# Designing a minibinder for a DUF1616 protein

Our target is a DUF1616 domain-containing protein from Candidatus Nomurabacteria, possibly a single domain of it.

Target sequence: MMVNIMLKVNFFHICENAILESGTNNVSLINIFENINANNFPAIHPVLRIVVGLENKNPGIYDVELVFLDEKAEILKIPAKVTIGTNGKGNWVHKIISYPIPRELTHQIKLNYEGKTIYTGYLTINNK

Starting binder, 64 residues: MEDFFDEDEYSLLVDTKNSEILVDLNKKDLKKLVKFYKKEIKKSGDMKLYIFKRIGNKFKLIDI

The predicted pose of the binder on its target:
Amino acid sequence: MMVNIMLKVNFFHICENAILESGTNNVSLINIFENINANNFPAIHPVLRIVVGLENKNPGIYDVELVFLDEKAEILKIPAKVTIGTNGKGNWVHKIISYPIPRELTHQIKLNYEGKTIYTGYLTINNK
Amino acid sequence: MEDFFDEDEYSLLVDTKNSEILVDLNKKDLKKLVKFYKKEIKKSGDMKLYIFKRIGNKFKLIDI
Repeated sequence: MMVNIMLKVNFFHICENAILESGTNNVSLINIFENINANNFPAIHPVLRIVVGLENKNPGIYDVELVFLDEKAEILKIPAKVTIGTNGKGNWVHKIISYPIPRELTHQIKLNYEGKTIYTGYLTINNK
Repeated sequence: MEDFFDEDEYSLLVDTKNSEILVDLNKKDLKKLVKFYKKEIKKSGDMKLYIFKRIGNKFKLIDI
């Protein structure tokens, strides 16, 4: 029976900081953003976090991959292991230091599982 | 103060250099996941596990 064969994304955010609270298992998101301003390229964004809420009926460990790209090239590829708990949910915070911005093009951020993209996020780059 | 019961009695924080994962677990699933991650710690040493037990409205850090 193929009742729940996909890893589901409940939320996906880019932010400056995030706090996972052990007492409530809630996540606090600090300064969510959807674009970065840069005036020269290549540029570096000092730190950002990708925050993902995940769901699957089966608790366990899931191998996923974050792929960052613009229309010209792949920028980053980050394999990861994420965990789903007994209630079918898992919250994941991934920190990236010195995020590369090669050119003034929108970044796509794809979360992949078993060779499929299960979510696509976007990060707009502005020349200002 | 001991818990009386909980559907998700435990929380596990898996903390690595660049990643944090927090999940709610019953005791059975906690045991399985802790065994897996302790093997991973022996391999890399860059991973820390924090296990919390739900007591009323609060989580208390425990050692296992």

The site spans target residues Lys81 to Lys95, Leu20 to Val27 and Pro59 to Ile61. The binder's second strand pairs with target backbone, while its second helix rests around target Ile61.

All structures and outcomes here are computed, not measured. Each mutant makes replacements in the baseline, the best binder so far.

## Mutant 1

With aspartate in place of Asn18 and lysine in place of Ser19, would the binder lose grip? Yes, its predicted grip loosens greatly.

Asn18 hydrogen-bonds through its backbone to target His94 and Lys95, and Ser19 bonds to target Trp92. Lysine may be too long here, but no reliable pose emerges to show it.

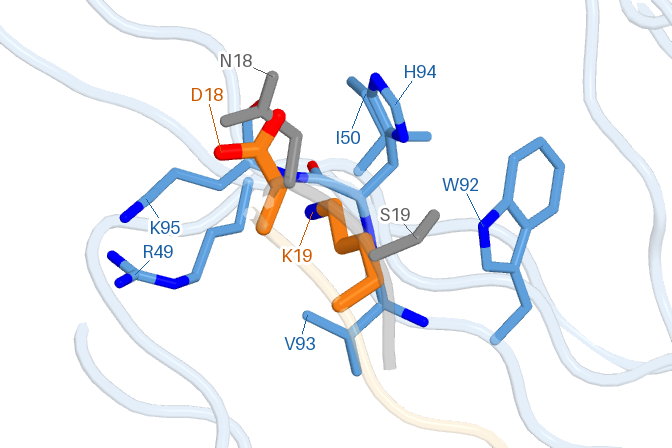
Lys19 and Asp18 overlaid on the baseline pose near target Trp92 and His94, with old side chains gray, new ones orange and target residues blue. These views use one predicted model apiece and draw its polar contacts as dashes; the discussion ignores those that don't recur across predictions.

## Mutant 2

Do serine in place of Asp29, methionine in place of Phe36 and asparagine in place of Phe59 compromise binding? Yes, predicted binding is compromised.

The originals touch target Pro59 and Thr86, Ile61 and Lys81, and Gly23, respectively. Losing aromatic surface may matter, though the new contacts are uncertain.

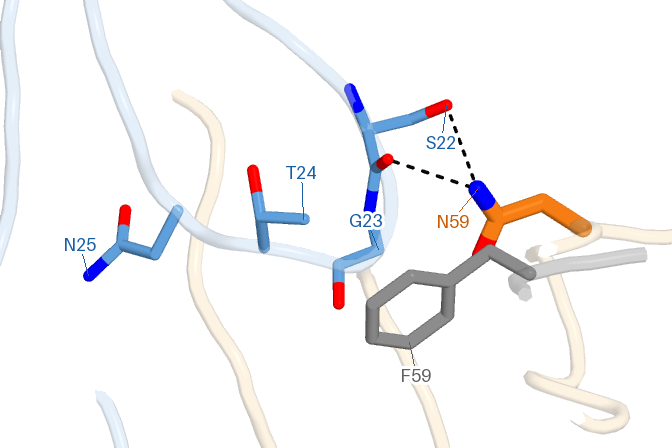
Asparagine replacing Phe59 near target Ser22 to Asn25.

## Mutant 3

Would alanine in place of Ser11, phenylalanine in place of Ile21 and lysine in place of Leu33 hurt? Yes, they are predicted to hurt badly.

Ser11 grazes target Ser22, Ile21 meets target Val82, Thr83 and Trp92, and Leu33 covers target Gly60, Ile61 and Thr83. The mutant cannot be placed confidently; burying lysine's charge is one possible cost.

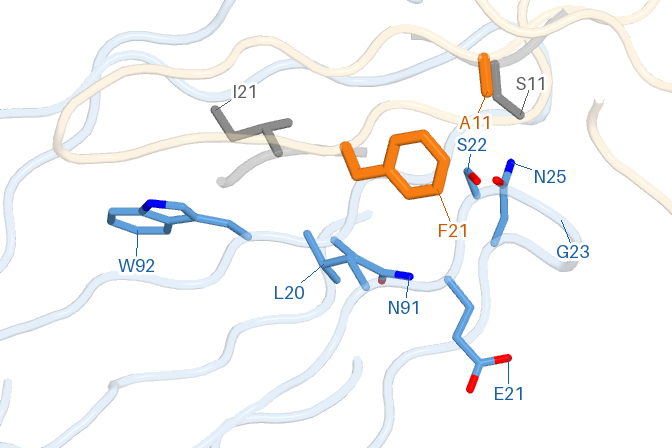
Phe21 and Ala11 overlaid on the baseline pose near target Ser22 and Trp92.

## Mutant 4

Would phenylalanine in place of Ile21 and alanine in place of Leu49 raise or lower binding? Neither; predicted binding is about unchanged, and the baseline stays.

The ring keeps target Val82 and Trp92, trading Thr83 for Lys81. Binder position 49 makes no steady contact either way. This tolerance suggests that mutant 3 suffers from its other replacements.

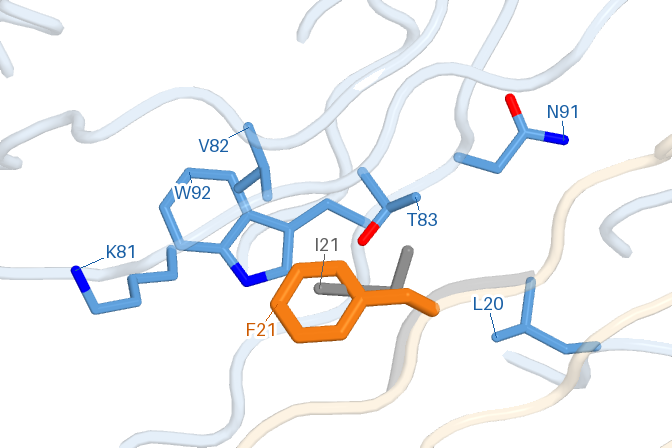
Phenylalanine replacing Ile21 near target Lys81, Val82 and Trp92.

## Mutant 5

Would aspartate in place of Glu20 and arginine in place of Tyr37 loosen the grip? Yes, the modelled grip loosens.

Glu20 pairs backbones with target Val93, while Tyr37 lies against target Ile61 and hydrogen-bonds to Thr83. Flexible, charged arginine may imitate tyrosine poorly, but the pose is unresolved and either replacement could be responsible.

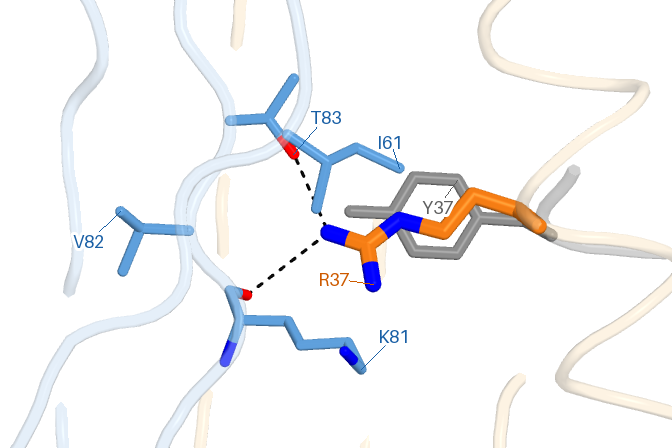
Arginine replacing Tyr37 near target Ile61 and Thr83.

## Mutant 6

Can you tell me if histidine in place of Leu33 and leucine in place of Phe59 compromise binding? They do, by prediction.

No dependable pose results. Polar histidine may suit the patch around target Ile61 less well, and leucine offers target Gly23 no flat ring.

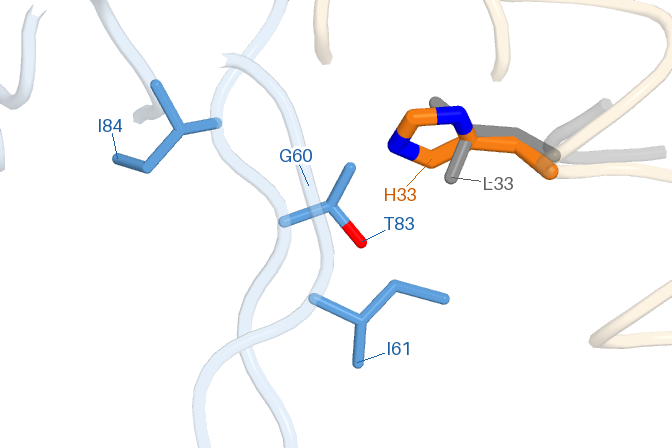
Histidine replacing Leu33 near target Gly60, Ile61 and Thr83.

## Mutant 7

Would valine in place of Leu13 and proline in place of Arg54 hurt how the binder sticks? Yes, they are expected to hurt.

Leu13 has no steady target contact and Arg54 only brushes target Gly23, so contacts explain little. The new pose is uncertain; proline, lacking a backbone NH, may disturb the binder's third strand.

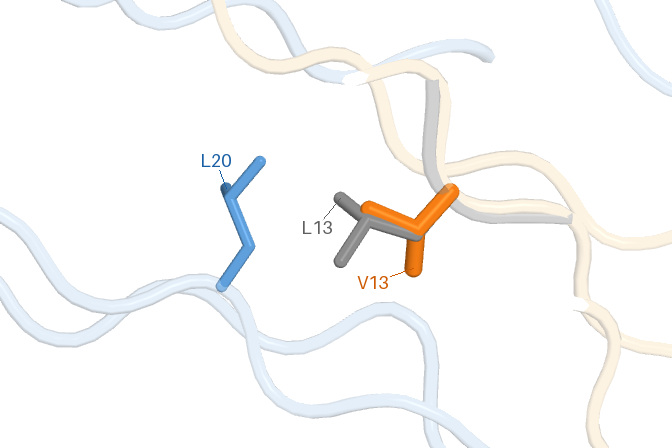
Valine replacing Leu13, with target Leu20.

## Mutant 8

Would glutamate in place of Lys17, threonine in place of Tyr37 and aspartate in place of Asn57 raise or lower binding? Lower it sharply, the prediction says.

Lys17 skims target Lys95, and Asn57 has no lasting target contact. Threonine probably lacks tyrosine's reach to target Ile61 and Thr83, although no trustworthy pose confirms this.

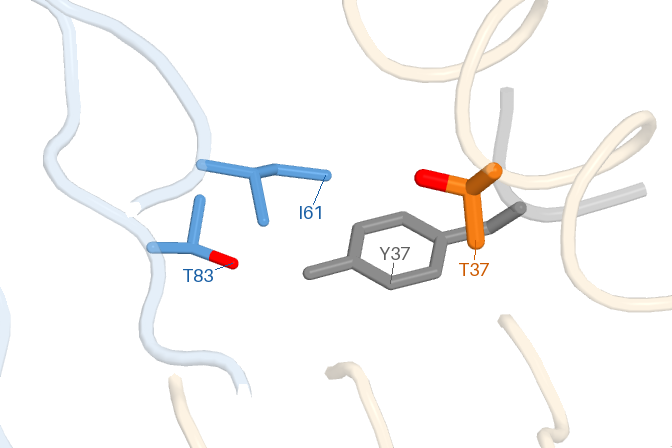
Threonine replacing Tyr37 near target Ile61 and Thr83.

## Mutant 9

With leucine in place of Asn18 and tryptophan in place of Ser19, would the binder lose grip? Yes, its computed grip weakens greatly.

As in mutant 1, changing this pair leaves no convincing pose. Both mutants enlarge Ser19, suggesting limited room beside target Trp92, but neither isolates it.

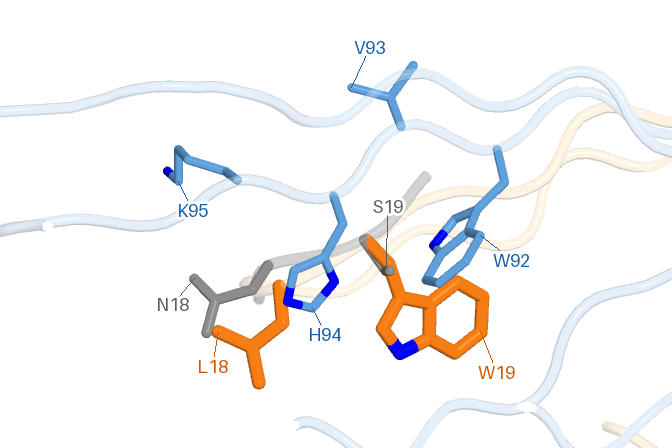
Leu18 and Trp19 overlaid on the baseline pose near target Trp92 to Lys95.

## Mutant 10

Do isoleucine in place of Asp8, glutamate in place of Lys17 and alanine in place of Leu25 compromise binding? They don't; predicted binding strengthens, and all three enter the baseline.

Ile8 packs against target Thr86 and Asn87, which aspartate hardly reaches. Glu17 still only skims target Lys95, and Ala25 gives up leucine's packing on target Gly85 for a light touch on Thr86. Isoleucine's nonpolar surface may help, but its share cannot be separated.

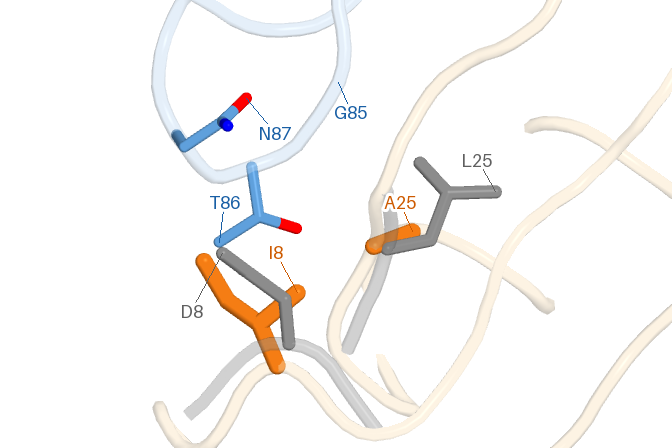
Isoleucine replacing Asp8 and alanine replacing Leu25 near target Gly85 to Asn87.

## Mutant 11

Would asparagine in place of Glu20 hurt? Yes, it is predicted to hurt severely.

The pose becomes unreliable. Asparagine could make the same backbone bond to target Val93, so that contact does not explain the loss. Glutamate's charge, length or better fit to a strand may matter.

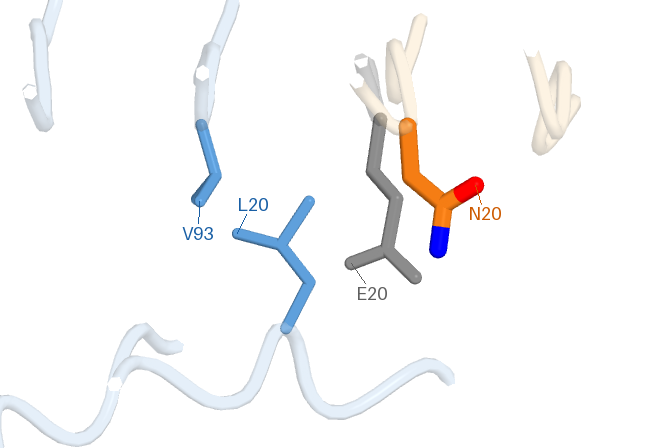
Asn20 overlaid on the baseline pose near target Leu20 and Val93.

## Mutant 12

Would valine in place of Ile21 and histidine in place of Asn26 raise or lower binding? Lower it, by a wide predicted margin.

Valine may underfill the space by target Val82, while histidine may disrupt Asn26's packing and backbone bond with target Thr86. Without a credible pose, both remain possible.

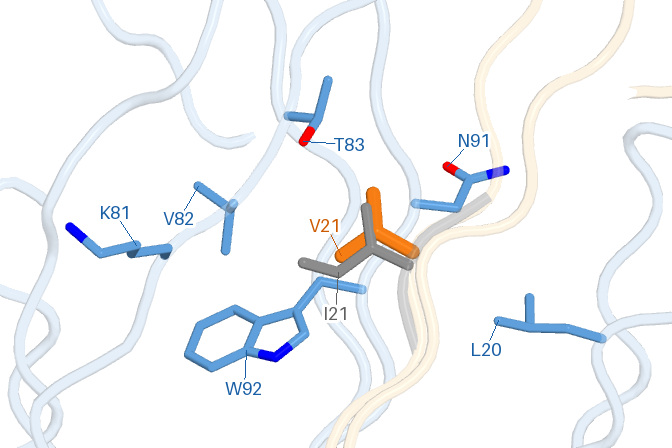
Valine replacing Ile21 near target Val82, Thr83 and Trp92.

## Mutant 13

Would aspartate in place of Ser19 and serine in place of Glu20 loosen the grip? Yes, the expected grip is far looser.

The originals bond to target Trp92 and Val93, respectively, and the mutant's placement is unclear. Given mutant 11, losing Glu20 might suffice.

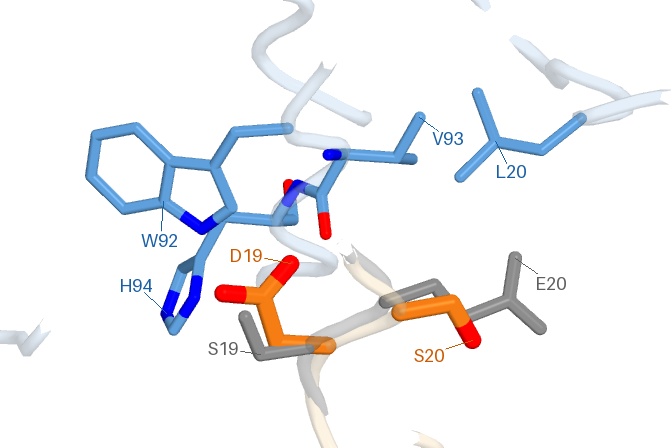
Ser20 and Asp19 overlaid on the baseline pose near target Trp92 to His94.

## Mutant 14

Does alanine in place of Val23 compromise binding? It doesn't; modelled binding strengthens, and alanine joins the baseline.

Valine touches target Thr83, Ile84 and Gly85; alanine keeps only Thr83. Yet binder Ser19 gains a hydrogen bond to target His94, and binder Asn26 gains one to target Thr86. A smaller side chain may let the whole strand settle better.

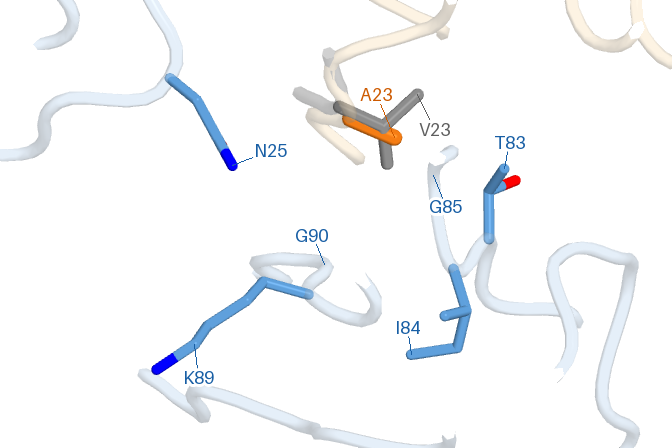
Alanine replacing Val23 near target Thr83 to Gly85.

## Mutant 15

Would glutamate in place of Asn18 and methionine in place of Leu22 hurt? No, they are predicted to help, and both carry forward.

The backbone bonds persist, and Glu18 adds packing against target His94. Where leucine packs against target Leu20, flexible methionine also reaches target Asn25, Val27, Asn91 and Trp92. Together these gains seem to outweigh binder Ile21 losing target Trp92.

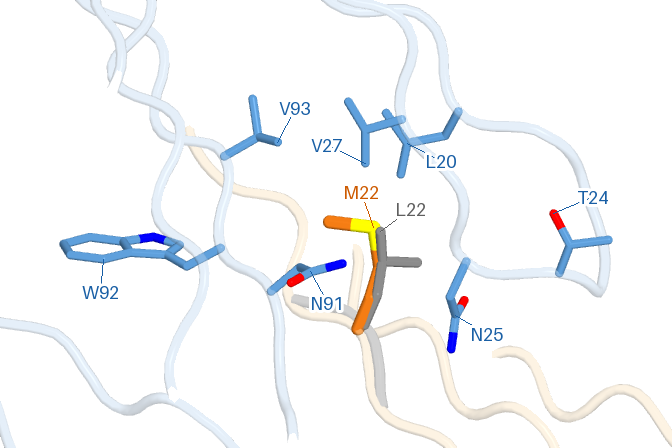
Methionine replacing Leu22 among target Leu20, Asn25, Val27, Asn91 and Trp92.

## Mutant 16

Would valine in place of Ile51 and tryptophan in place of Phe59 raise or lower binding? Neither; computed binding is much the same, so the baseline stands.

Binder position 51 stays without steady contact. Tryptophan keeps target Gly23 but loses Thr24, so the larger ring brings no evident benefit.

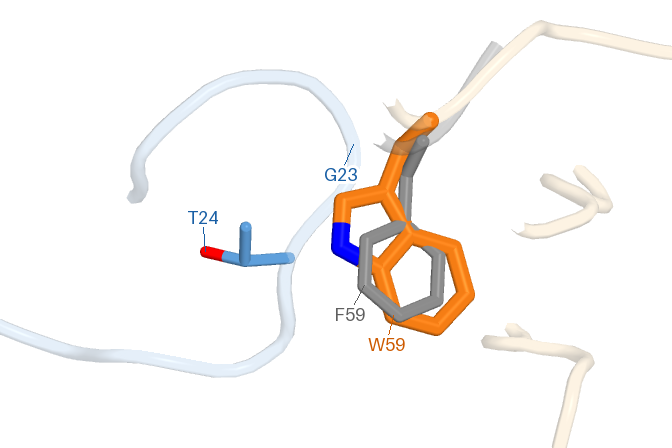
Tryptophan replacing Phe59 beside target Gly23 and Thr24.

## Mutant 17

With histidine in place of Ala23, would the binder lose grip? Yes, its predicted grip loosens drastically.

Histidine touches target Thr83 and Gly85 but loses the backbone bond that Ala23 now makes to target Asn25. The pose shifts, costing binder Glu18 its bond to target His94, Ile21 its contact with target Thr83, and Met22 its contact with target Val27. Bulk here probably wedges the strand out of position.

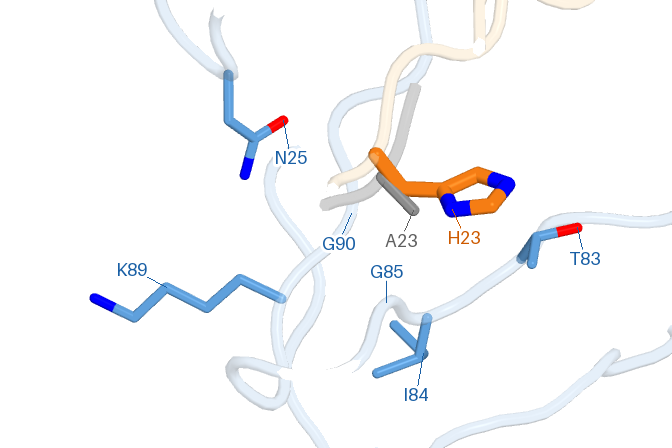
Histidine replacing Ala23 near target Asn25, Thr83 and Gly85.

## What does this target want?

The best design is mutant 15, carrying Ile8, Glu17, Glu18, Met22, Ala23 and Ala25. It is predicted to bind far better than the start, with a confidently modelled interface.

Final sequence: MEDFFDEIEYSLLVDTEESEIMADANKKDLKKLVKFYKKEIKKSGDMKLYIFKRIGNKFKLIDI

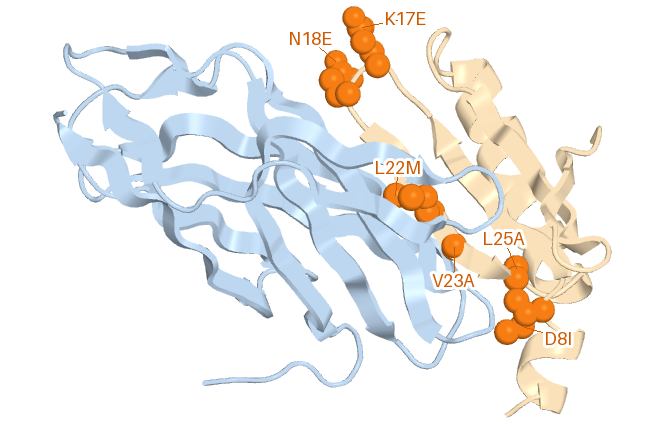
The final complex, with the target pale blue, the binder pale orange and side chains changed from the start as orange spheres.

The predictions favor a binder whose positions 18, 20, 22 and 24 pair backbones with target Lys95, Val93, Asn91 and Thr86. Single replacements give the clearest advice: keep glutamate at 20 and keep 23 small. Combined replacements suggest a small hydroxyl side chain at 19, a sizeable hydrophobic one at 21, methionine at 22 with glutamate at 18, and nonpolar packing at 8.

They also favor retaining binder Asn26 and Asp29 at target Thr86, binder Leu33, Phe36 and Tyr37 around target Ile61, and an aromatic ring at binder position 59. They disfavor bulk at 23, shorter side chains at 20 and, less certainly, large residues at 19, polar ones at 33 and proline in the third strand.